The target is a bacterial tRNA-specific adenosine deaminase.

Target sequence: MRQLTYSDTQRHYMQEALFEADQAGLIGEVPIGAVIVHDGQIIGRGHNLREHANDATLHAEIRAIEEACATLRSWRLEDCEMYVTIEPCLMCSGAIINSRIPVVYYGARDPKAGAVDSLYETLTDDRLNHKVKVYEGLLAKESGERLVSFFKAARQRAKAAKKARRAAQKAATDKTLDSPEKS

Starting binder sequence: MSEEGEERLAKVVARGPEGFKPVELYPLVRTEEEAREVAKRSVRRKLKFRGYSEERIEREAEEAEKKAEVEFLTPEEAREDEREFRRERRRRR

Structure prediction before any mutation:
Amino acid sequence: MRQLTYSDTQRHYMQEALFEADQAGLIGEVPIGAVIVHDGQIIGRGHNLREHANDATLHAEIRAIEEACATLRSWRLEDCEMYVTIEPCLMCSGAIINSRIPVVYYGARDPKAGAVDSLYETLTDDRLNHKVKVYEGLLAKESGERLVSFFKAARQRAKAAKKARRAAQKAATDKTLDSPEKS
Amino acid sequence: MSEEGEERLAKVVARGPEGFKPVELYPLVRTEEEAREVAKRSVRRKLKFRGYSEERIEREAEEAEKKAEVEFLTPEEAREDEREFRRERRRRR
Repeated sequence: MRQLTYSDTQRHYMQEALFEADQAGLIGEVPIGAVIVHDGQIIGRGHNLREHANDATLHAEIRAIEEACATLRSWRLEDCEMYVTIEPCLMCSGAIINSRIPVVYYGARDPKAGAVDSLYETLTDDRLNHKVKVYEGLLAKESGERLVSFFKAARQRAKAAKKARRAAQKAATDKTLDSPEKS
Repeated sequence: MSEEGEERLAKVVARGPEGFKPVELYPLVRTEEEAREVAKRSVRRKLKFRGYSEERIEREAEEAEKKAEVEFLTPEEAREDEREFRRERRRRR
């Protein structure tokens, strides 16, 4: 019997964030997605787009925040909640704080860059003038599996590309040695 | 085996030394021991960021583990906790 710690509605919104993550994966971006909900409606969506846009700041959360702000015509997202597949980094936790988002659900932890529960505790730092209620682990297995698969595939492609370059270099060297000047 | 490998949402109130505000944390953990370790880690980090000595940090972190308040949330309790938080936010507007 599966243990259910979150509601069907909460799982639904995280599934929508996972759909965004899958869109990133399909185009070769790290499969991280986010949605922002206001009054039961998704008003902002985003997935990672750093490589395609040549923009280090285009994380899922940033894009979702920008869209939500445009929808509400405000920089304040005070009545919203965010669902993001992977623990926010330093940059994104700052954006969450600055936009006044009061509730964040995240999926899998990010031990390398996560700033909420892994490396730091940015969203619950009592020195800041905005408090965020943060819930962890919502569909974390599904989020984590996407990351593992993505990086495994990327590593395998890099190994294959390295072998192909070495083979091409060897073939070019062999052709040079067989040049007509030798005969 | 679900009882040992099954993670649940916990509400953890981490308490540091005098002068620090309590912090509410909502980790997904299997046991009360894991939840208390979350409180210990939180207090250790907060003291480290404020430049306390390593000796003081470890002492306070051990105390924080002991005095943490831990409550595991059922699905219904998790939903009510989020609803109440949203209602409080709306009332402040």

All structures and binding outcomes here are computed predictions, not measurements.

## Variant 1: Arg45Lys + Arg50Val

Both edits fall in binder helix 2. Arg45 forms a salt bridge with target Glu121 and hydrogen-bonds to the target backbone at Asp117 and Tyr120, while Arg50 pairs with target Asp126 and lies against Arg127.

The pair is predicted to diminish binding, so the starting design remains the baseline. No reliable bound arrangement emerges. Valine lacks arginine's reach and charge, which may matter, but the two effects cannot be separated here.

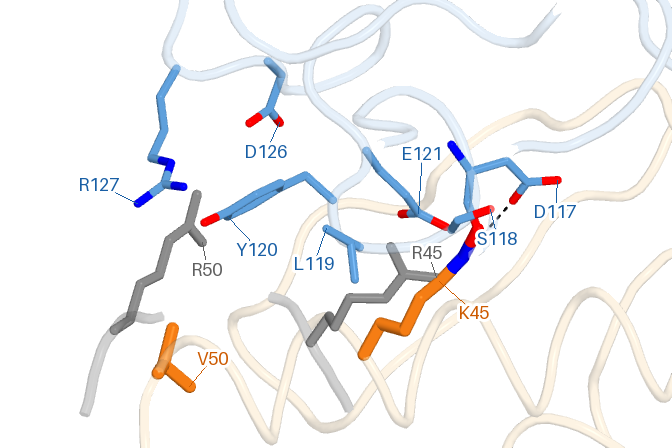
Arg45Lys + Arg50Val near target Asp117, Glu121 and Asp126, with old side chains gray, new ones orange and target residues blue. In every panel, a dashed line is a polar contact in that particular model; the text goes by what most predictions agree on, which may be fewer bonds.

## Variant 2: Lys46Arg + Ala78Gln

Binder Lys46, in helix 2, makes a salt bridge with target Glu121. Ala78, in binder helix 4, has no consistent partner.

Together the edits are predicted to boost binding greatly, and both enter the baseline. Binder Gln78 rests against target Tyr6 and Tyr135 and hydrogen-bonds to Gln10 and Tyr105, whereas Arg46 only grazes target Glu121 and Asp126. Glutamine plausibly fills a partly polar space that alanine cannot reach, although this variant does not isolate its share.

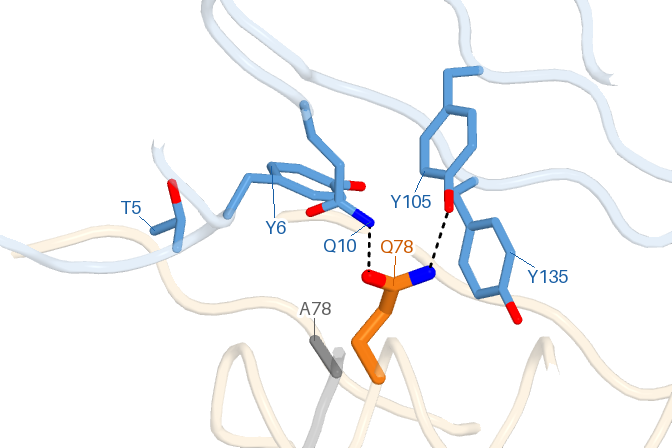
Ala78Gln among target Tyr6, Gln10, Tyr105 and Tyr135.

## Variant 3: Glu24Trp

Glu24, on binder strand 2, pairs its negative charge with target Lys133.

Predicted binding is essentially unchanged, and the edit is not kept. The tryptophan gives up the salt bridge and merely brushes target Thr124. This suggests that the bridge is dispensable and that a large ring finds little to hold here.

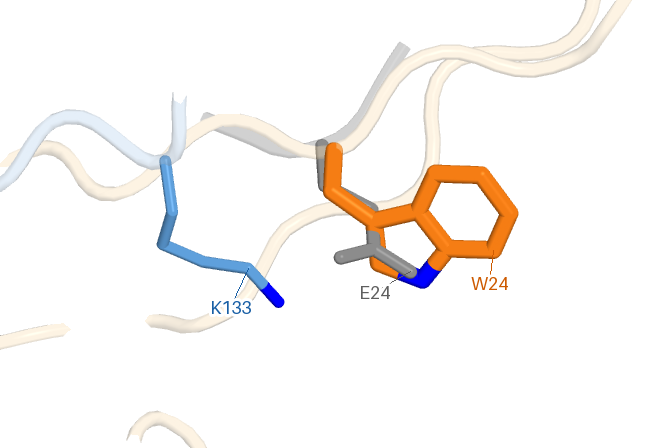
Glu24Trp beside target Lys133.

## Variant 4: Tyr26Phe + Arg45Lys

Tyr26, in a binder loop, lies against target Lys133 and Tyr135 and hydrogen-bonds to that lysine. In this baseline, binder Arg45 pairs with target Glu121 and bonds to the backbone of Asp117 and Ser118.

This combination is predicted to boost binding and becomes the baseline. Phe26 keeps both packing partners without the hydroxyl. Lys45 forms salt bridges with both target Asp117 and Glu121, so its compact charged tip may fit well between the two acids. Either edit could account for the gain.

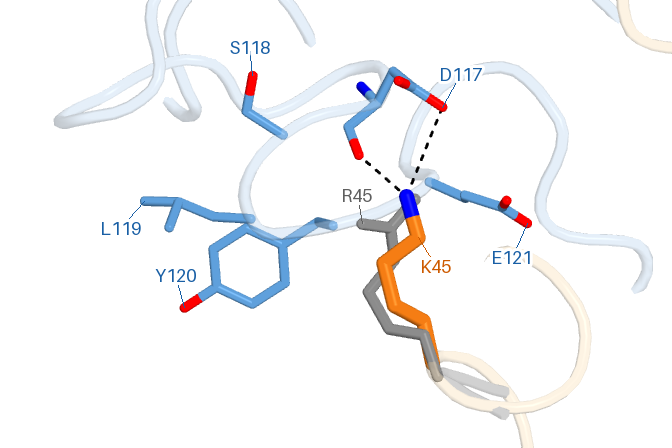
Arg45Lys with target Asp117, Ser118, Tyr120 and Glu121.

## Variant 5: Gln78Ile + Phe85Tyr

On binder helix 4, Gln78 touches target Tyr6, Tyr105 and Tyr135 and hydrogen-bonds to Gln10 and Tyr105. Binder Phe85 covers target Pro102, Lys131, Val132 and Lys133.

The edits are predicted to diminish binding, and the baseline stands. Ile78 still packs against the target but loses the hydrogen bonds. Tyr85 bonds to the backbone of target Lys131 while covering only Pro102 and Lys133. Lost polar contacts, reduced ring packing or both may be responsible.

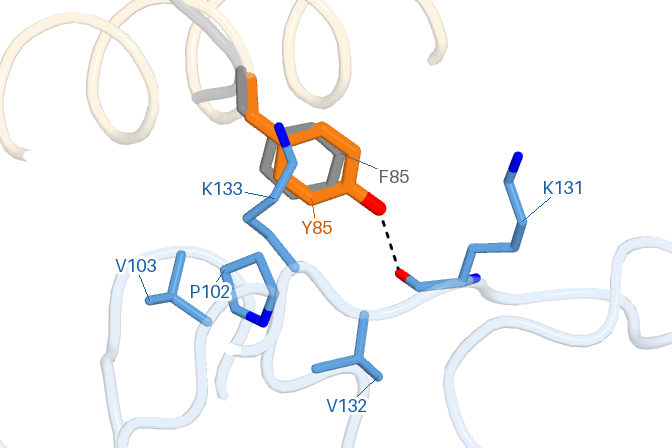
Phe85Tyr near target Pro102, Lys131, Val132 and Lys133.

## Variant 6: Val23Thr + Ser42Arg

Val23, on binder strand 2, sits against target Thr124. Ser42, in binder helix 2, hydrogen-bonds to target Glu121.

Binding is predicted to diminish sharply, so neither edit is kept. Thr23 hardly reaches the target. Arg42 pairs with target Glu121 and bonds to Thr124, but binder Arg41 and Lys45 both lose their salt bridges to target Asp117. One more long cation may crowd this cluster, though the valine's lost packing could also contribute.

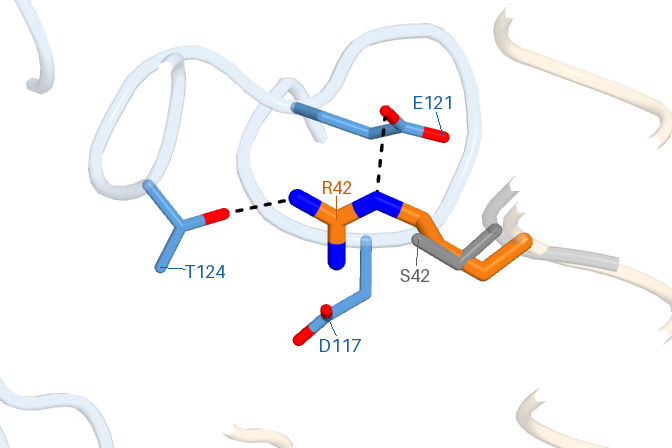
Ser42Arg with target Asp117, Glu121 and Thr124.

## Variant 7: Lys21Leu + Glu24Arg

Binder loop residue Lys21 leans on target Asp126 and bonds to it through its own backbone. Binder Glu24 pairs with target Lys133.

These edits are predicted to diminish binding greatly and are dropped. The binder cannot be placed with confidence, so any explanation is tentative. Arg24 would face a like charge in target Lys133, possibly costing more than simply losing the bridge, and Leu21 removes a positive charge beside a target acid.

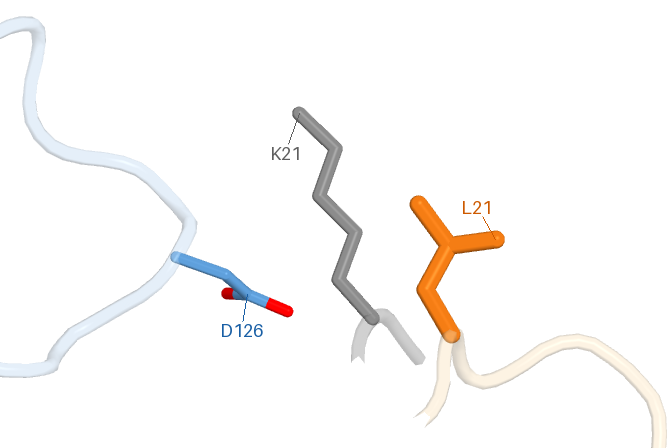
Lys21Leu beside target Asp126, with the variant overlaid on the baseline pose.

## Variant 8: Ser42Glu

This edit replaces the small hydroxyl side chain of binder Ser42, which hydrogen-bonds to target Glu121.

On its own, it is predicted to diminish binding severely, and the baseline is retained. The prediction settles on no dependable complex. The likely cause is a longer, negative side chain pushed toward the acidic patch of target Asp117 and Glu121.

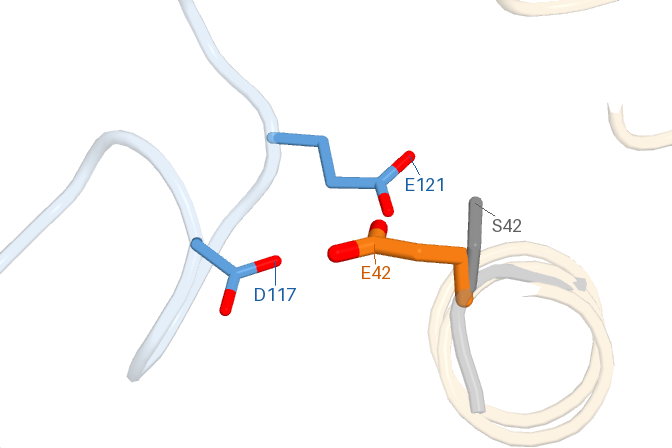
Ser42Glu near target Asp117 and Glu121, superimposed on the baseline pose.

## Variant 9: Ser42Asp + Arg50Val

In binder helix 2, Ser42 bonds to target Glu121, while Arg50 pairs with target Asp126 and lies along Arg127.

Greatly diminished binding is predicted, and both edits are discarded. The binder's placement is again uncertain. Aspartate is shorter than glutamate but would bring the same repulsion to the acidic patch, and the loss of Arg50's contacts may add to the cost.

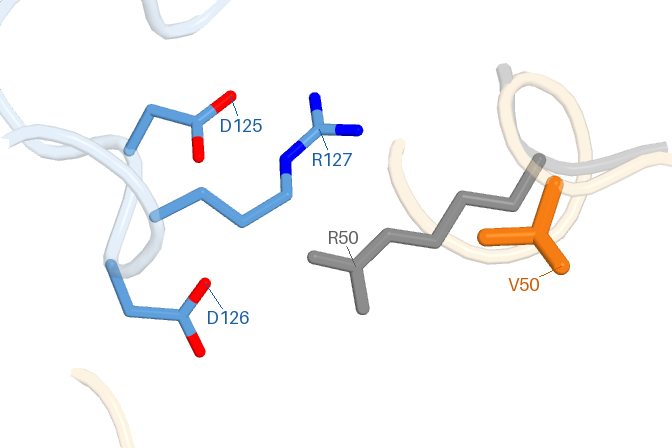
Arg50Val near target Asp125, Asp126 and Arg127, overlaid on the baseline pose.

## Variant 10: Arg41Gly + Arg79Gln

Arg41, in binder helix 2, pairs with target Asp117 but also sits near the like charge of target Arg109. Arg79, in binder helix 4, touches target Ser7 and Gln10.

Predicted binding stays about level, and the baseline does not change. Gly41 has no lasting contact, and Gln79 only skims the old partners. Binder Lys45 and Arg50 lose their salt bridges, while Lys45 gains packing against target Tyr120. The contacts do not readily explain why these losses cost so little.

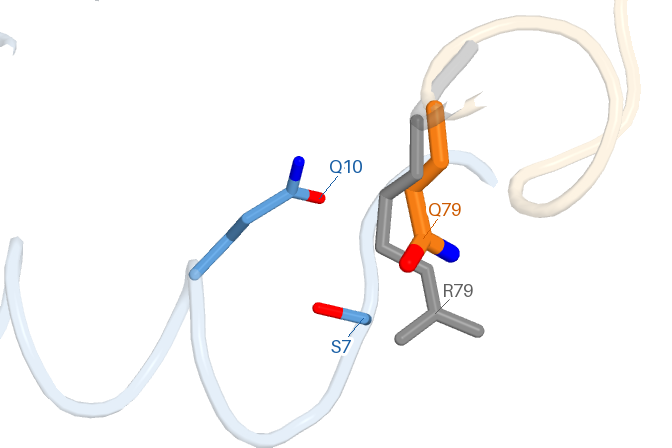
Arg79Gln beside target Ser7 and Gln10.

## Variant 11: Arg90Gln + Arg93Gln

At the binder's C-terminal end, Arg90 forms a salt bridge with target Asp79, and Arg93 with both target Glu78 and Asp79.

Neutralizing the two is predicted to diminish binding, so the arginines stay. The glutamines make only glancing contact with those acids, and distant binder Lys21 and Val23 also lose contacts. This acidic target loop probably favors positive partners, though which arginine matters more is unresolved.

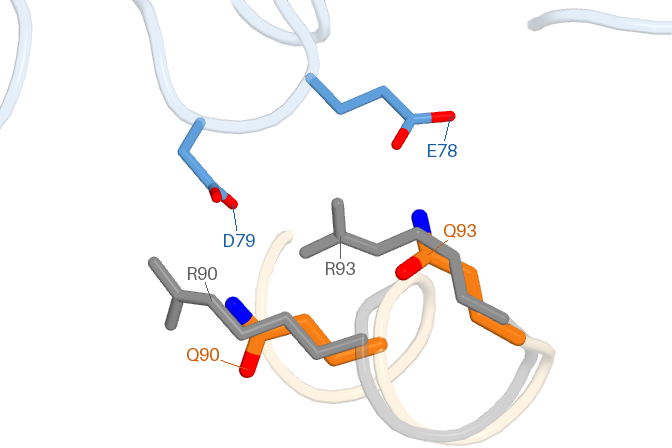
Arg90Gln + Arg93Gln with target Glu78 and Asp79.

## Variant 12: Glu82Arg

Glu82, in binder helix 4, sits near the like charge of target Glu81. It also packs against target Val103, Tyr105 and Tyr135, with hydrogen bonds to both tyrosines.

The charge reversal is predicted to diminish binding and is not adopted. Arg82 does form a salt bridge with target Glu81, but it packs only against Val103. Nearby, binder Gln78 loses its contact with target Tyr6 and its hydrogen bond to Tyr105. The fit around the tyrosines appears to outweigh the new charge pair.

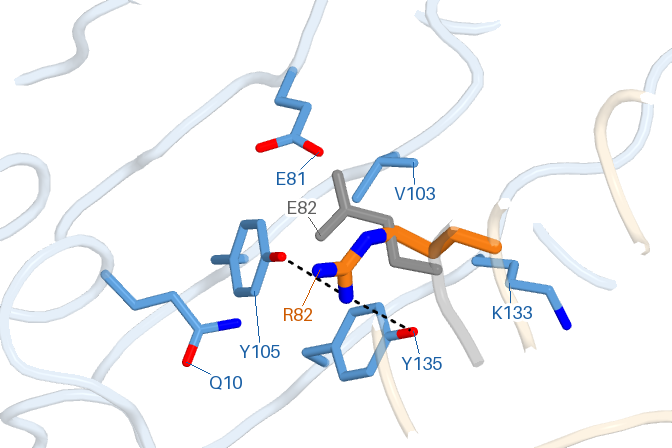
Glu82Arg among target Glu81, Val103, Tyr105 and Tyr135.

## Variant 13: Gln78Ile

Here the isoleucine comes alone. Binder Gln78 nestles among target Tyr6, Tyr105 and Tyr135, hydrogen-bonding to Gln10 and Tyr105.

The edit is predicted to diminish binding, so glutamine remains. Ile78 touches target Thr5, Tyr6 and Tyr135, but its side chain cannot hydrogen-bond. The site seems to reward a polar tip as well as packing, as might be expected where tyrosine hydroxyls and an amide line the surface.

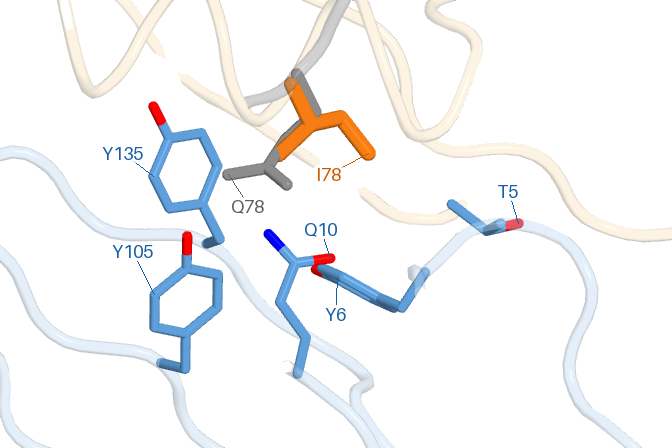
Gln78Ile with target Thr5, Tyr6, Gln10, Tyr105 and Tyr135.

## Variant 14: Asp81Glu + Arg93Ile

Asp81, in binder helix 4, pairs with target Lys133 and hydrogen-bonds to Tyr135. The binder's terminal Arg93 engages target Glu78 and Asp79.

Predicted binding diminishes steeply, and the baseline holds. The new glutamate scarcely meets target Lys133, and Ile93 only grazes target Glu78. An extra methylene may carry the acid out of position despite preserving its charge, but the lost terminal salt bridges could matter as well.

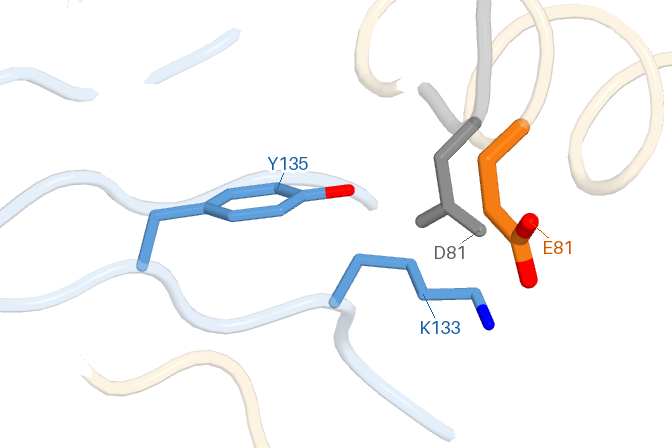
Asp81Glu near target Lys133 and Tyr135.

## Variant 15: Arg46Asn + Phe85Tyr

In the current baseline, binder Arg46 forms a salt bridge with target Asp126. Binder Phe85 lies across target Pro102 and Lys131 through Lys133.

The pair is predicted to diminish binding greatly and is set aside. No trustworthy bound structure is available to explain why. Asparagine removes a positive charge near target acids, and tyrosine adds a hydroxyl to a packed ring; either might be unfavorable.

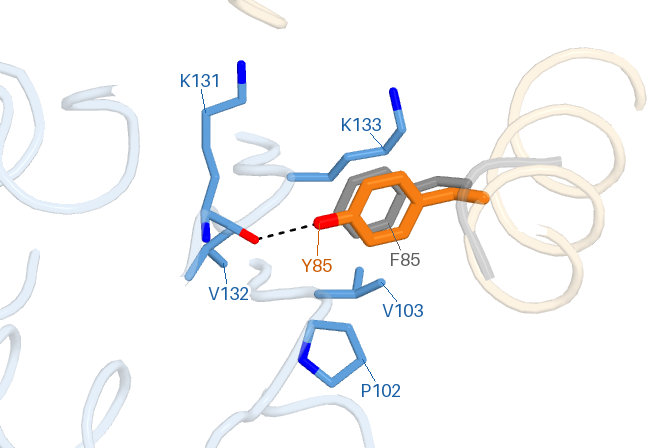
Phe85Tyr with target Pro102, Val103 and Lys131 through Lys133.

## Variant 16: Lys21Glu + Arg90Phe

Both of these binder residues face acids: Lys21 rests against target Asp126, and Arg90 pairs with target Asp79.

Binding is predicted to diminish, and neither edit carries forward. Glu21 keeps the packing and backbone hydrogen bond but puts a negative charge beside target Asp126. Phe90 finds no stable partner. Poorer charge matching at one or both sites is the probable reason.

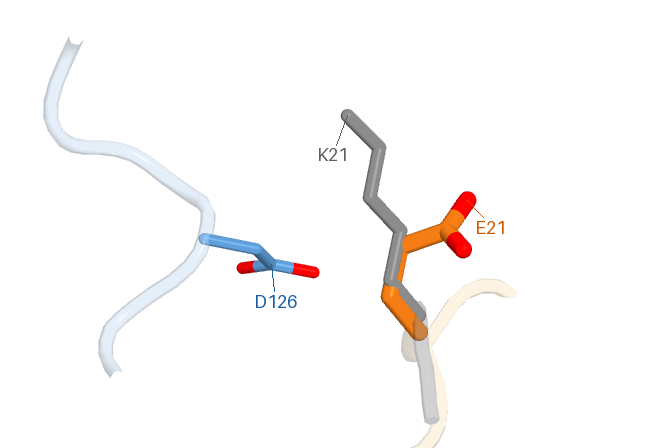
Lys21Glu beside target Asp126.

## Variant 17: Arg86Met

Arg86, in binder helix 4, makes a salt bridge with target Glu81 and hydrogen-bonds to the target backbone at Asp79 and Cys80.

This single edit is predicted to boost binding and joins the baseline. Met86 settles against target Pro102, while binder Arg89 trades a hydrogen bond to target His130 for one to the backbone of target Glu78. A flexible nonpolar side chain may suit the proline surface better than a charged group, which must shed water to make its contacts.

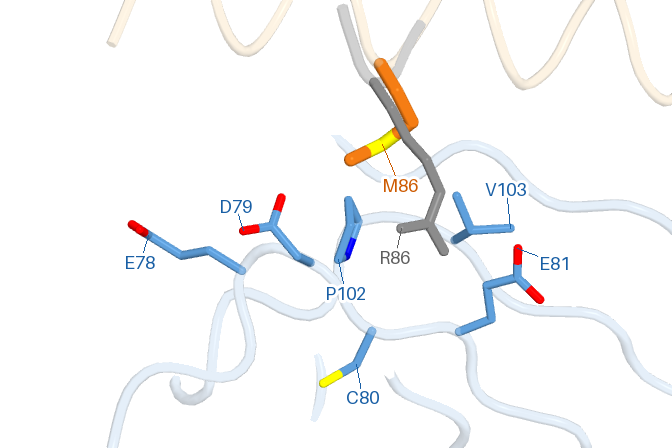
Arg86Met among target Asp79, Cys80, Glu81 and Pro102.

## Variant 18: Arg46Asn + Asp81Ser

Binder Arg46 now only brushes target Glu121. Binder Asp81 still pairs with target Lys133 and bonds to Tyr135.

The edits are predicted to diminish binding sharply and are left out. Asn46 hydrogen-bonds to target Glu121 and Ser81 to target Lys133, but the salt bridge and the Tyr135 bond are gone. Binder Phe26 also loses its backbone bond to target Glu136, and binder Gln78 its packing against target Tyr6 and Tyr105. Asp81 may help hold this region in register, though neither edit is tested alone.

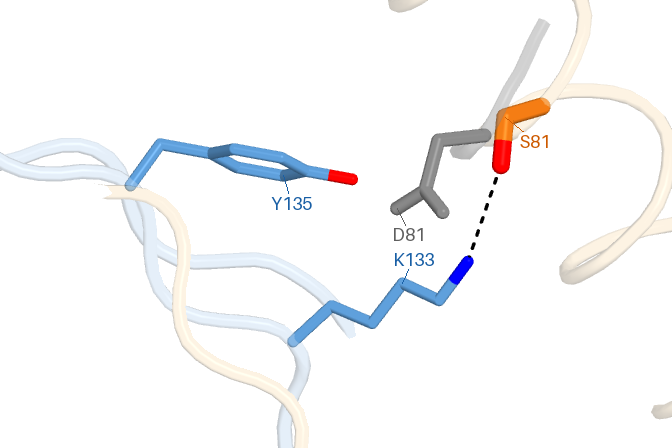
Asp81Ser near target Lys133 and Tyr135.

## The resulting design and what the predictions favor

The best design is variant 17, which carries Tyr26Phe + Arg45Lys + Lys46Arg + Ala78Gln + Arg86Met. Together these edits are predicted to boost binding greatly over the start, and the interface is modelled with confidence.

Final binder sequence: MSEEGEERLAKVVARGPEGFKPVELFPLVRTEEEAREVAKRSVRKRLKFRGYSEERIEREAEEAEKKAEVEFLTPEEQREDEREFMRERRRRR

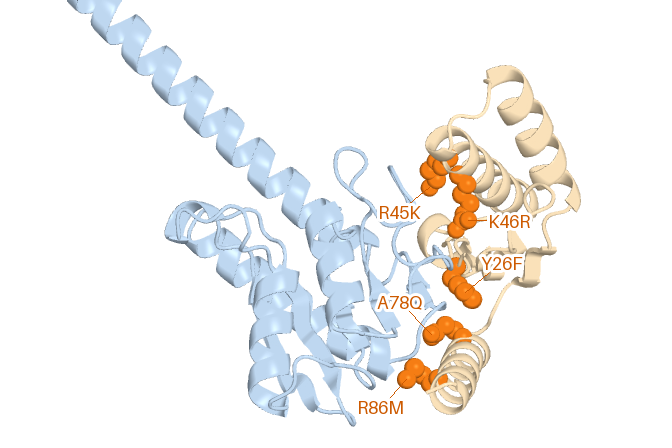
The whole final complex, with the target pale blue, the binder pale orange and side chains that differ from the start as orange spheres.

Along binder helix 4, the predictions favor close packing combined with well-placed polar groups. Position 78 prefers glutamine to isoleucine among the target's tyrosines, and position 82 prefers glutamate to arginine despite a neighboring target acid. Nonpolar Phe85 and Met86 cover target Pro102. Paired edits give less direct support for a short acid at binder 81, phenylalanine at 26 and 85, and arginines at 90 and 93 facing target Glu78 and Asp79.

On binder helix 2, the favored pattern is a small, neutral hydrogen-bonding residue at 42, with positive side chains at 45, 46 and 50 near the target's acidic stretch of Asp117, Glu121 and Asp126.

The predictions argue against an acid at binder 42. With less certainty, because the edits come in pairs, they also disfavor arginine at 24 or 42 and loss of the positive charge at 21. A salt bridge is best judged by its effect on its neighbors: adding one at binder 82 diminishes predicted binding, while exchanging one for nonpolar packing at 86 boosts it.